The target is a bacterial DNA polymerase beta domain protein region: MRRDEVLAILTAHQDEIRAFGVRSLSLFGSVARDEAGPESDIDLLVEFDRPTGLFGLIRLKNFLSELLGRPVDLVTPDGLSDHVRDDALREAIRAA

The starting binder is a nanobody: EVQLVESGGGLVQAGGSLRLSCVASGIILSTGRAAWYRQPPGNERDWVATIVRTTPVYADSVKGRFTVSRDNAKNTLYLQMNSLEPEDTATYYCWDYKNKIWGQGTLVTVSS

Predicted starting complex, target first:
Amino acid sequence: MRRDEVLAILTAHQDEIRAFGVRSLSLFGSVARDEAGPESDIDLLVEFDRPTGLFGLIRLKNFLSELLGRPVDLVTPDGLSDHVRDDALREAIRAA
Amino acid sequence: EVQLVESGGGLVQAGGSLRLSCVASGIILSTGRAAWYRQPPGNERDWVATIVRTTPVYADSVKGRFTVSRDNAKNTLYLQMNSLEPEDTATYYCWDYKNKIWGQGTLVTVSS
């Protein structure tokens, strides 16, 4: 999917996303660099405003995959290695 | 047997309007989302608009001028294009995300 399409969809549904306890949701990876086609998987970085267990993360991942029509790789900053985290945070584009 | 067929393209003067249709067969557009893309002459396909269930989203270049909609009873995706500009000249395609299928395209030419 193109970067601007992903951002537009996420922004248009931000109230539903926040209902999962999301403080921020950011796009990174190939879609954020606008190097992906409409068939690409989508990398998203999430921060929650409350403690969220594995099931909450899976629920949000499934919701976002349905919303975007593509597989979503949903990660938290704690779930990334230090090198990957720094790169992801530098390229991240806030979507919601 | 699975097909998307665009129609409604043509030649129009700048400032004019066109309505594009995309009729689906062998698939159901209402179960996911569908999009309009366009390919200007000599350029890559570019995103125009997407409808997610009932929520439309648009590229910045077409906001306020284009409206995407869907008629589930007719299994048809529409693109209403108003205030057309020469830069809107392109072959317009519909895209189905679930089946990864493009339509054959309909040409829109906007003369100045």
């Amino acid at each position: 999917m193109r970067r601007d399409e992903v951002l537009a969809i996420l922004t248009a549904h931000q109230d539903e996303i926040r209902a999962f306890g999301v403080r921020s949701l950011s796009l990174f990876g190939s879609v954020a660099r606008d190097e992906a086609g409409p068939e690409s998987d989508i990398d998203l970085l999430v921060e929650f405003d409350r403690p969220t267990g594995l099931f909450g993360l899976i629920r949000l991942k499934n919701f976002l995959s349905e919303l975007l029509g593509r597989p979503v790789d949903l990660v938290t900053p704690d779930g990334l290695s230090d090198h990957v985290r720094d790169d992801a945070l530098r390229e991240a584009i806030r979507a919601a | 047997e699975v097909q998307l067929v665009e129609s409604g393209g043509g030649l129009v003067q700048a400032g004019g309007s066109l309505r594009l249709s995309c009729v689906a067969s062998g698939i159901i557009l209402s179960t996911g989302r569908a999009a309009w893309y366009r390919q200007p002459p000599g350029n890559e396909r570019d995103w125009v608009a997407t409808i997610v269930r009932t929520t439309p989203v648009y590229a910045d270049s077409v906001k306020g001028r284009f409206t995407v909609s869907r008629d589930n009873a007719k299994n048809t995706l529409y693109l209403q294009m108003n205030s057309l500009e020469p830069e809107d000249t392109a072959t317009y395609y519909c895209w189905d995300y679930k089946n990864k299928i493009w339509g054959q395209g309909t040409l829109v030419t906007v003369s100045s």

The site is a helical surface of the target, with Asp4, Glu5, Ala8, Ile9, Ala12, His13 and Glu16 along one stretch and Phe63, Glu66, Leu67 and Leu68 along another. Its loop residues Met1, Arg2, Pro38, Gly69 and Arg70 complete the patch. Numbering is sequential along each chain and follows no antibody scheme.

All structures and outcomes here are computed, and none has been checked by experiment. Each design makes several edits to the parent sequence, meaning the best binder so far, and is judged against it.

Problem: In the binder's CDR2, Thr50 hydrogen-bonds to the target's Glu5, Thr55 rests against its His13, and Tyr58 grazes its Ala8. What do T50K, T55S and Y58L do?

Solution: By the model, this design is much less likely to bind, and it has no reliable pose. Lysine complements glutamate in charge, but may be too long to replace a short hydroxyl side chain.

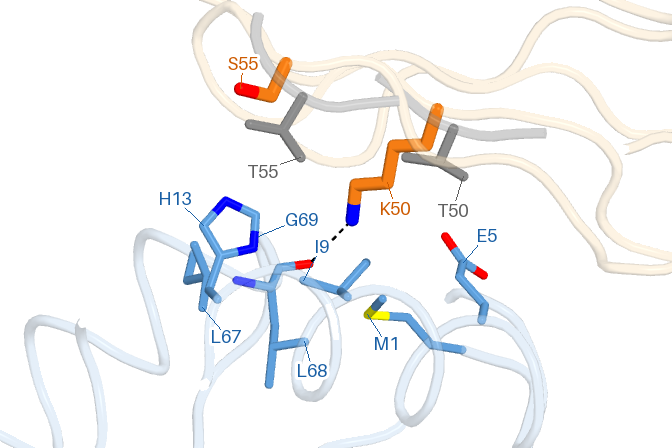
T50K and T55S near the target's Glu5 and His13, with old side chains gray, new ones orange and target residues blue. Throughout, dashed lines are the polar contacts of just the one model drawn; the discussion ignores those that don't recur across predictions.

Problem: The binder's Arg33, in CDR1, touches the target's Met1 and Leu68 and bonds to the latter's backbone. In CDR3, Tyr97 bonds to the target's Glu5 and Lys100 sits near its Arg70. How do R33Y, T55A, Y97D and K100M fare?

Solution: Predicted binding becomes far less likely, with no dependable placement. Removing the lysine should ease repulsion, but Asp97 would put an acid near the target's Glu5 in place of a hydrogen-bond donor.

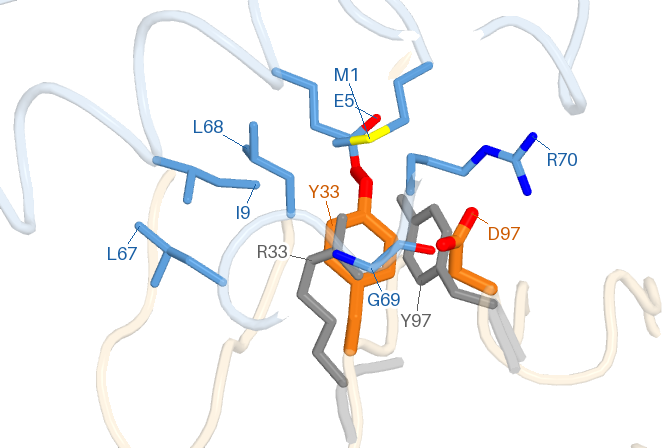
R33Y and Y97D beside the target's Met1, Glu5 and Leu68.

Problem: The binder's Ala35 only brushes the target's Glu5, while Val52 lies against its Ile9 and His13. What follows from R33D, A35Y, T50I and V52M?

Solution: The model finds binding much less likely and cannot settle on a pose. Isoleucine cannot hydrogen-bond to the target's Glu5, and the larger tyrosine and methionine may crowd the interface.

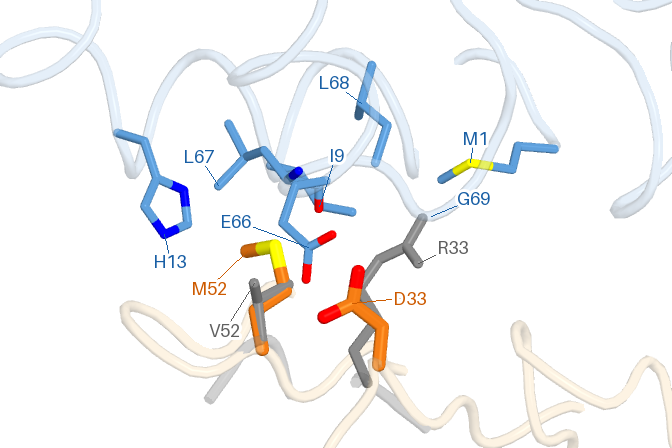
R33D and V52M, overlaid on the parent's pose, near the target's Ile9, His13 and Leu68.

Problem: The binder's Val57 covers the target's Ala8 and Ile9, extending the patch under Val52. What is the effect of R33L, V52L and V57Y?

Solution: This design is also far less likely to bind in the model, and its position is unresolved. Enlarging both valines may spoil a close fit against the helix.

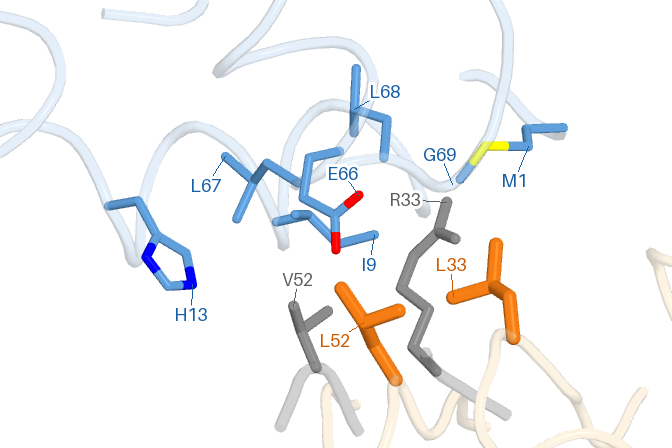
R33L and V52L near the target's Ile9, His13 and Leu68.

Problem: The binder's Ile28 has no lasting target contact, whereas Arg33 meets the target's Leu68 and Thr55 its His13. What happens with I28T, R33T and T55N?

Solution: The design is more likely to bind, by the model, and becomes the parent sequence with all three edits. Thr33 still touches the target's Leu68 but bonds to the backbone of Leu67. Asn55 adds a hydrogen bond to the target's His13, while Thr28 stays clear. The framework's Tyr37 now leans on the target's Arg2 and Glu5, and Trp47 on that same arginine. A shorter residue at 33 may allow closer seating, though no edit is tested alone.

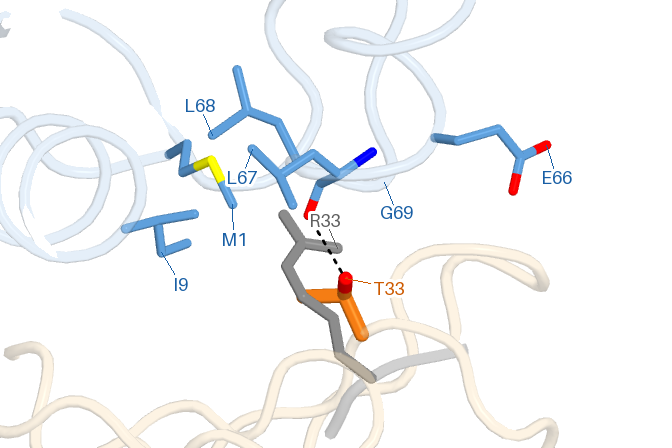
R33T beside the target's Leu67 and Leu68.

Problem: The binder's Thr50 bonds to the target's Glu5, Val52 contacts its Ile9, His13 and Leu67, and Arg53 forms a salt bridge with its Glu16. Where do T50F, V52I and R53K lead?

Solution: They make modelled binding much less likely, leaving no trustworthy pose. Two edits are conservative, so suspicion falls on the phenyl ring replacing a small hydrogen-bond donor.

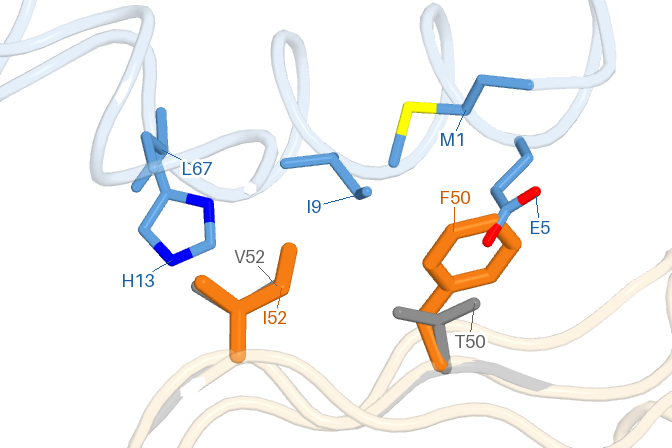
V52I and T50F, overlaid on the parent's pose, near the target's Glu5 and Ile9.

Problem: The binder's Thr31 and Ala34 make no steady contact, while Thr33 and Asn55 bond to the target's Leu67 backbone and His13, respectively. What comes of T31P, T33R, A34N and N55T?

Solution: Binding is predicted to be far less likely. Arg33 bonds to the target's Glu66 backbone instead, Thr55 touches its His13 without bonding, and the recently gained framework packing disappears. This suggests that Thr33 and Asn55 matter, although Pro31 and Asn34, both still out of contact, could alter the loop.

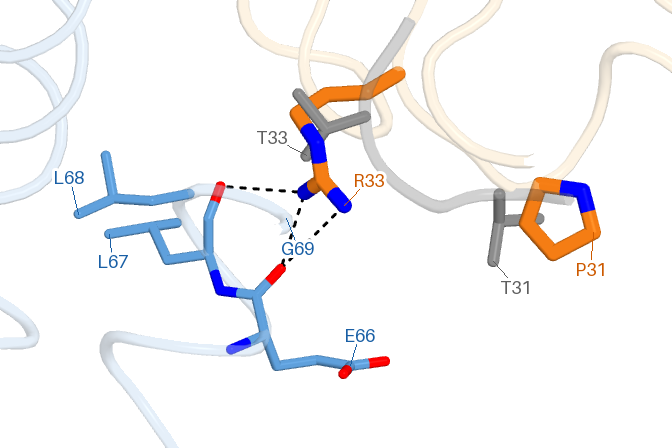
T33R and T31P with the target's Glu66, Leu67 and Leu68.

Problem: The binder's Thr33 bonds to the target's Leu67 backbone, and Thr50 and Tyr97 to its Glu5. The tyrosine also touches the target's Met1, Pro38, Gly69 and Arg70. How does a design with T33I, T50V and Y97N compare?

Solution: The model rates it less likely to bind. All three hydrogen bonds vanish, leaving Ile33 against the target's Leu68, Val50 against its Ile9 and Asn97 against its Gly69. New bonds elsewhere, to the target's Asp4 and Gly69, apparently cannot replace the three hydroxyls and some lost framework packing.

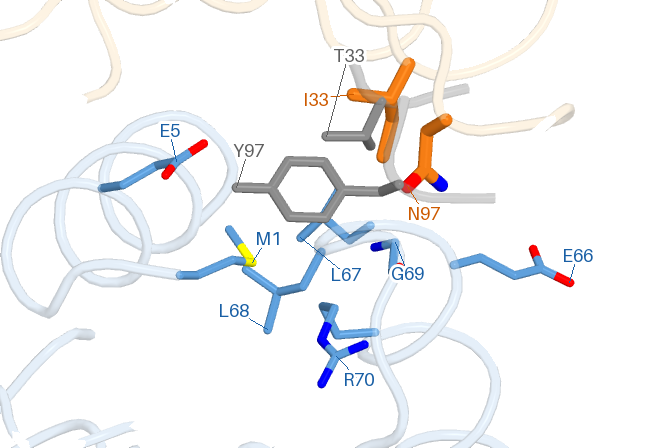
Y97N and T33I near the target's Glu5, Leu68 and Gly69.

Problem: The binder's Trp95 lies against the target's Pro38 and Glu39, while Thr33 and Val52 both reach its Leu67. What do T33Y, V52I and W95T change?

Solution: Computed binding becomes less likely. Tyr33 reaches the target's Met1 and bonds to its Glu5, Ile52 loses contact with its His13, and Thr95 makes no steady contact. The binder's Trp47 and Thr50 each lose an interaction with that glutamate, so the new ring may displace existing partners.

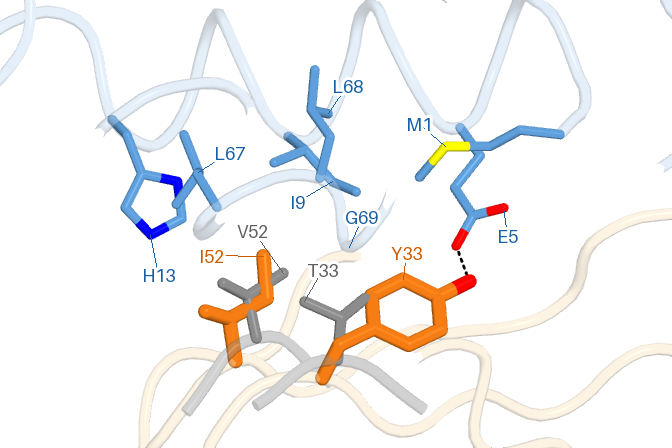
T33Y and V52I near the target's Met1, Glu5, Ile9 and Leu67.

Problem: The binder's Thr33 meets the target's Leu67 and Leu68, Arg53 pairs with its Glu16, and Val57 covers its Ala8 and Ile9. What about T33N, R53H and V57L?

Solution: The design is much less likely to bind, according to the model, which gives no firm pose. Histidine is short and mostly neutral, so losing the salt bridge is one plausible cause.

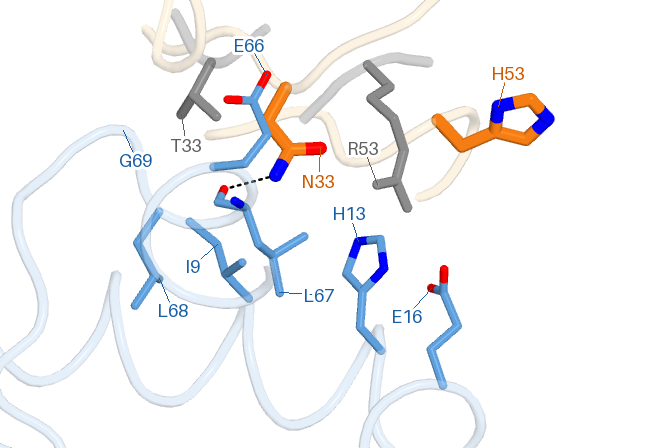
T33N and R53H near the target's Glu16 and Leu67.

Problem: The binder's CDR2 holds the target's Glu5 through Thr50, its Ile9 through Val52, its Glu16 through Arg53 and its His13 through Asn55. How do T50S, V52I, R53I and N55W play out?

Solution: The predicted chance of binding drops sharply, and no convincing pose emerges. Serine keeps a hydroxyl, but Ile53 cannot form a salt bridge, and tryptophan may be too bulky beside the target's His13.

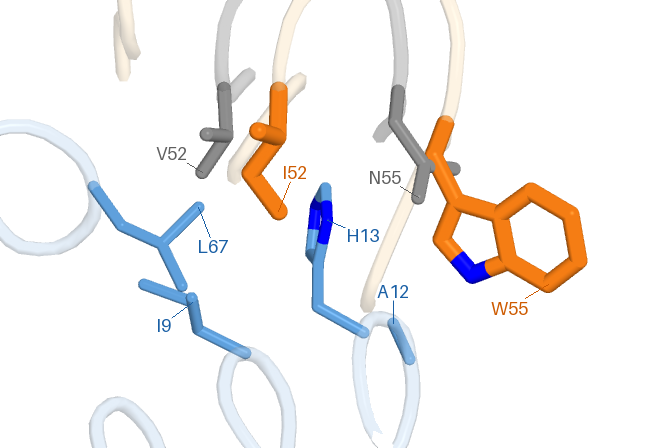
V52I and N55W near the target's Ile9, Ala12 and His13.

Problem: The binder's Thr50, Val52 and Arg53 span the target's helix from Glu5 to Glu16. What results from T50I, V52N and R53H?

Solution: By the model, binding is less likely, and the pose shifts. Ile50 moves onto the target's Ala8 and Ile9, Asn52 bonds to its Ala12 backbone and Glu16, and His53 scarcely reaches that glutamate. Thr33 trades the target's Leu67 for its His13, and the binder's Asp46 ends up near the like-charged target Glu5. The new bonds seem not to repay the lost anchors.

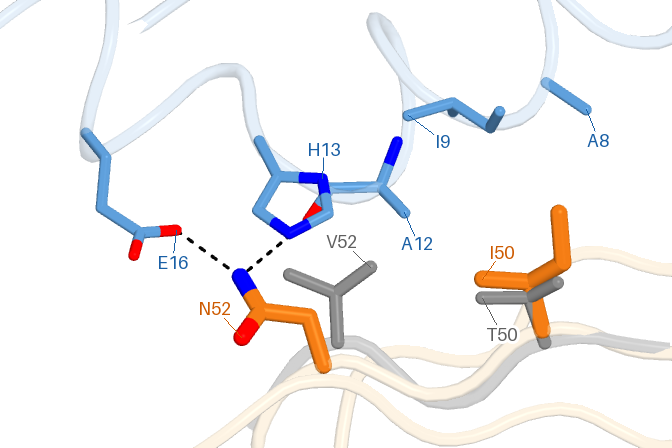
V52N and T50I, with the parent overlaid on the new pose, near the target's Ala8, Ile9, Ala12 and Glu16.

Problem: The binder's Ala34 and Pro56 have no steady target contact, Trp95 lies on the target's Pro38 and Glu39, and Lys100 sits near its Arg70. How do A34N, P56G, W95R and K100G fare?

Solution: The model makes this design more likely to bind, so all four edits enter the parent sequence. Arg95 only grazes the target's Pro38, and Asn34, Gly56 and Gly100 make no steady contact. The binder's Tyr37 and Arg45 gain backbone-involving hydrogen bonds with the target's Arg2, while Trp47 loses its bond to the target's Glu5, and Tyr97 and Trp102 leave its Pro38. Relief of the repulsion from Lys100 may help, but the credit cannot be divided.

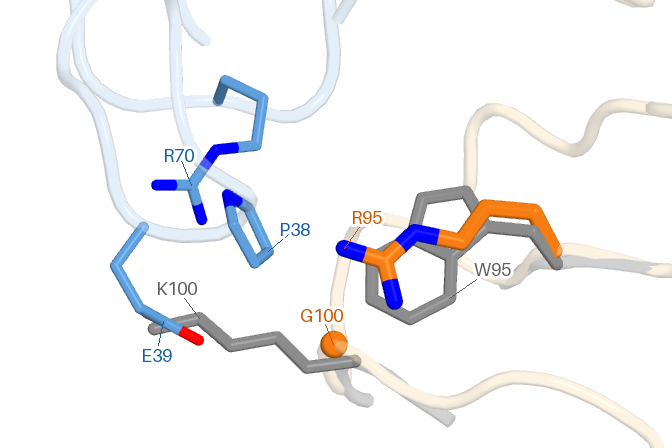
W95R and K100G near the target's Pro38, Glu39 and Arg70.

Problem: The binder's Thr33 bonds to the target's Leu67 backbone, Arg53 pairs with its Glu16, and Arg95 skims its Pro38. What do T33F, R53W and R95L bring?

Solution: Binding is far less likely in the prediction, with no secure pose. Two polar anchors become large rings that probably cannot reproduce their bonds.

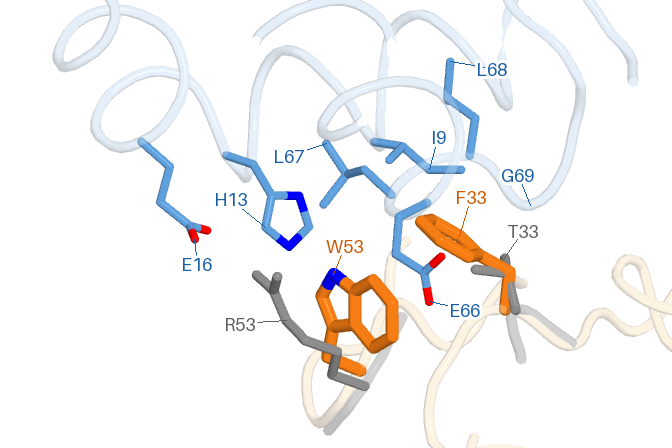
T33F and R53W, overlaid on the parent's pose, near the target's Glu16 and Leu67.

Problem: The binder's Thr50 and Tyr97 both bond to the target's Glu5, and Val57 rests on its Ala8 and Ile9. What is the outcome of T50E, V57T and Y97F?

Solution: The model judges binding much less likely and cannot place the binder reliably. Phe97 lacks the bonding hydroxyl, Glu50 would probably repel the target's Glu5, and Thr57 makes a nonpolar contact more polar.

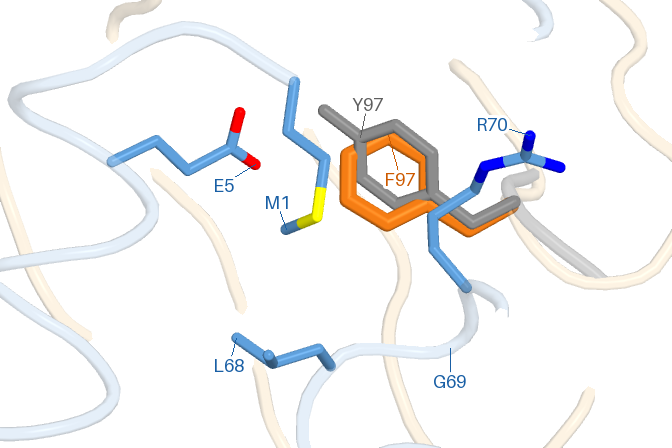
Y97F, overlaid on the parent's pose, near the target's Met1, Glu5 and Arg70.

Problem: The binder's Thr33 and Val52 meet the target's Leu67, while Thr50 and Tyr97 share its Glu5. How do T33L, T50R, V52M and Y97Q compare?

Solution: This design is far less likely to bind, by the model, and its pose is uncertain. Longer side chains may fit poorly at the three compact positions, and glutamine lacks the tyrosine's broad packing surface.

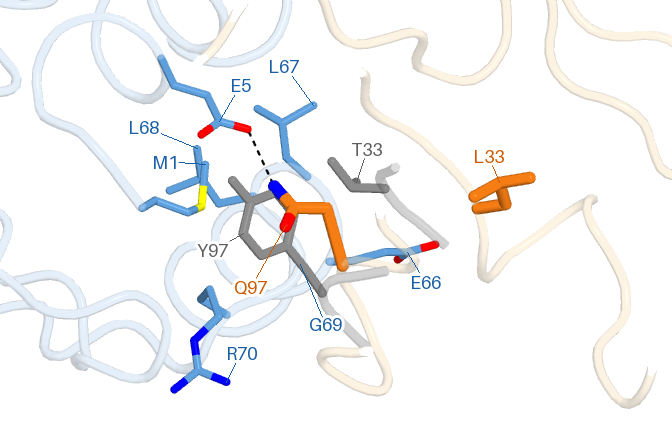
Y97Q and T33L near the target's Glu5, Leu67 and Arg70.

The best design carries I28T, R33T, A34N, T55N, P56G, W95R and K100G. It is predicted to be far more likely to bind than the start, with moderate confidence in the modelled interface.

Its sequence is: EVQLVESGGGLVQAGGSLRLSCVASGITLSTGTNAWYRQPPGNERDWVATIVRTNGVYADSVKGRFTVSRDNAKNTLYLQMNSLEPEDTATYYCRDYKNGIWGQGTLVTVSS

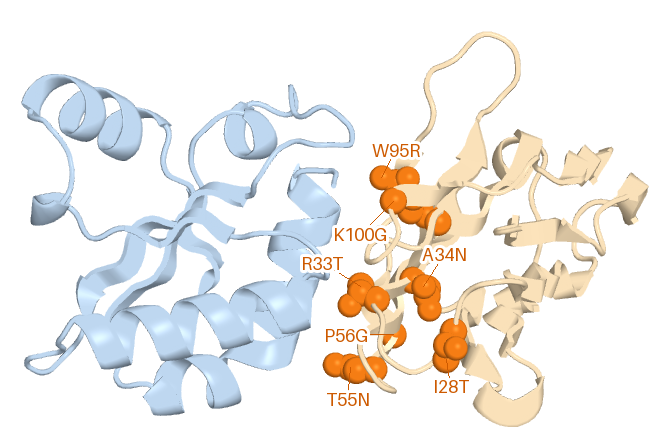
The whole final complex, with the target pale blue, the binder pale orange and side chains that differ from the start as orange spheres.

The predictions favor a binder that surrounds the target's Glu5 with hydroxyls from Tyr37, Thr50 and Tyr97. Its framework holds the target's Arg2 through Tyr37, the Arg45 backbone, an Asp46 salt bridge and Trp47 packing. Compact valines at 52 and 57 suit the nonpolar patch around the target's Ile9. A small hydrogen-bond donor, Thr33, suits the target's Leu67 backbone, while Asn55 pairs with its His13 and the long, positive Arg53 with its Glu16.

Since the edits always come in groups, these preferences are inferences. The predictions argue against bulk at binder positions 33, 50 and 52, against giving up the hydroxyls or the Arg53 salt bridge, and against like charges near the target's Glu5 or Arg70.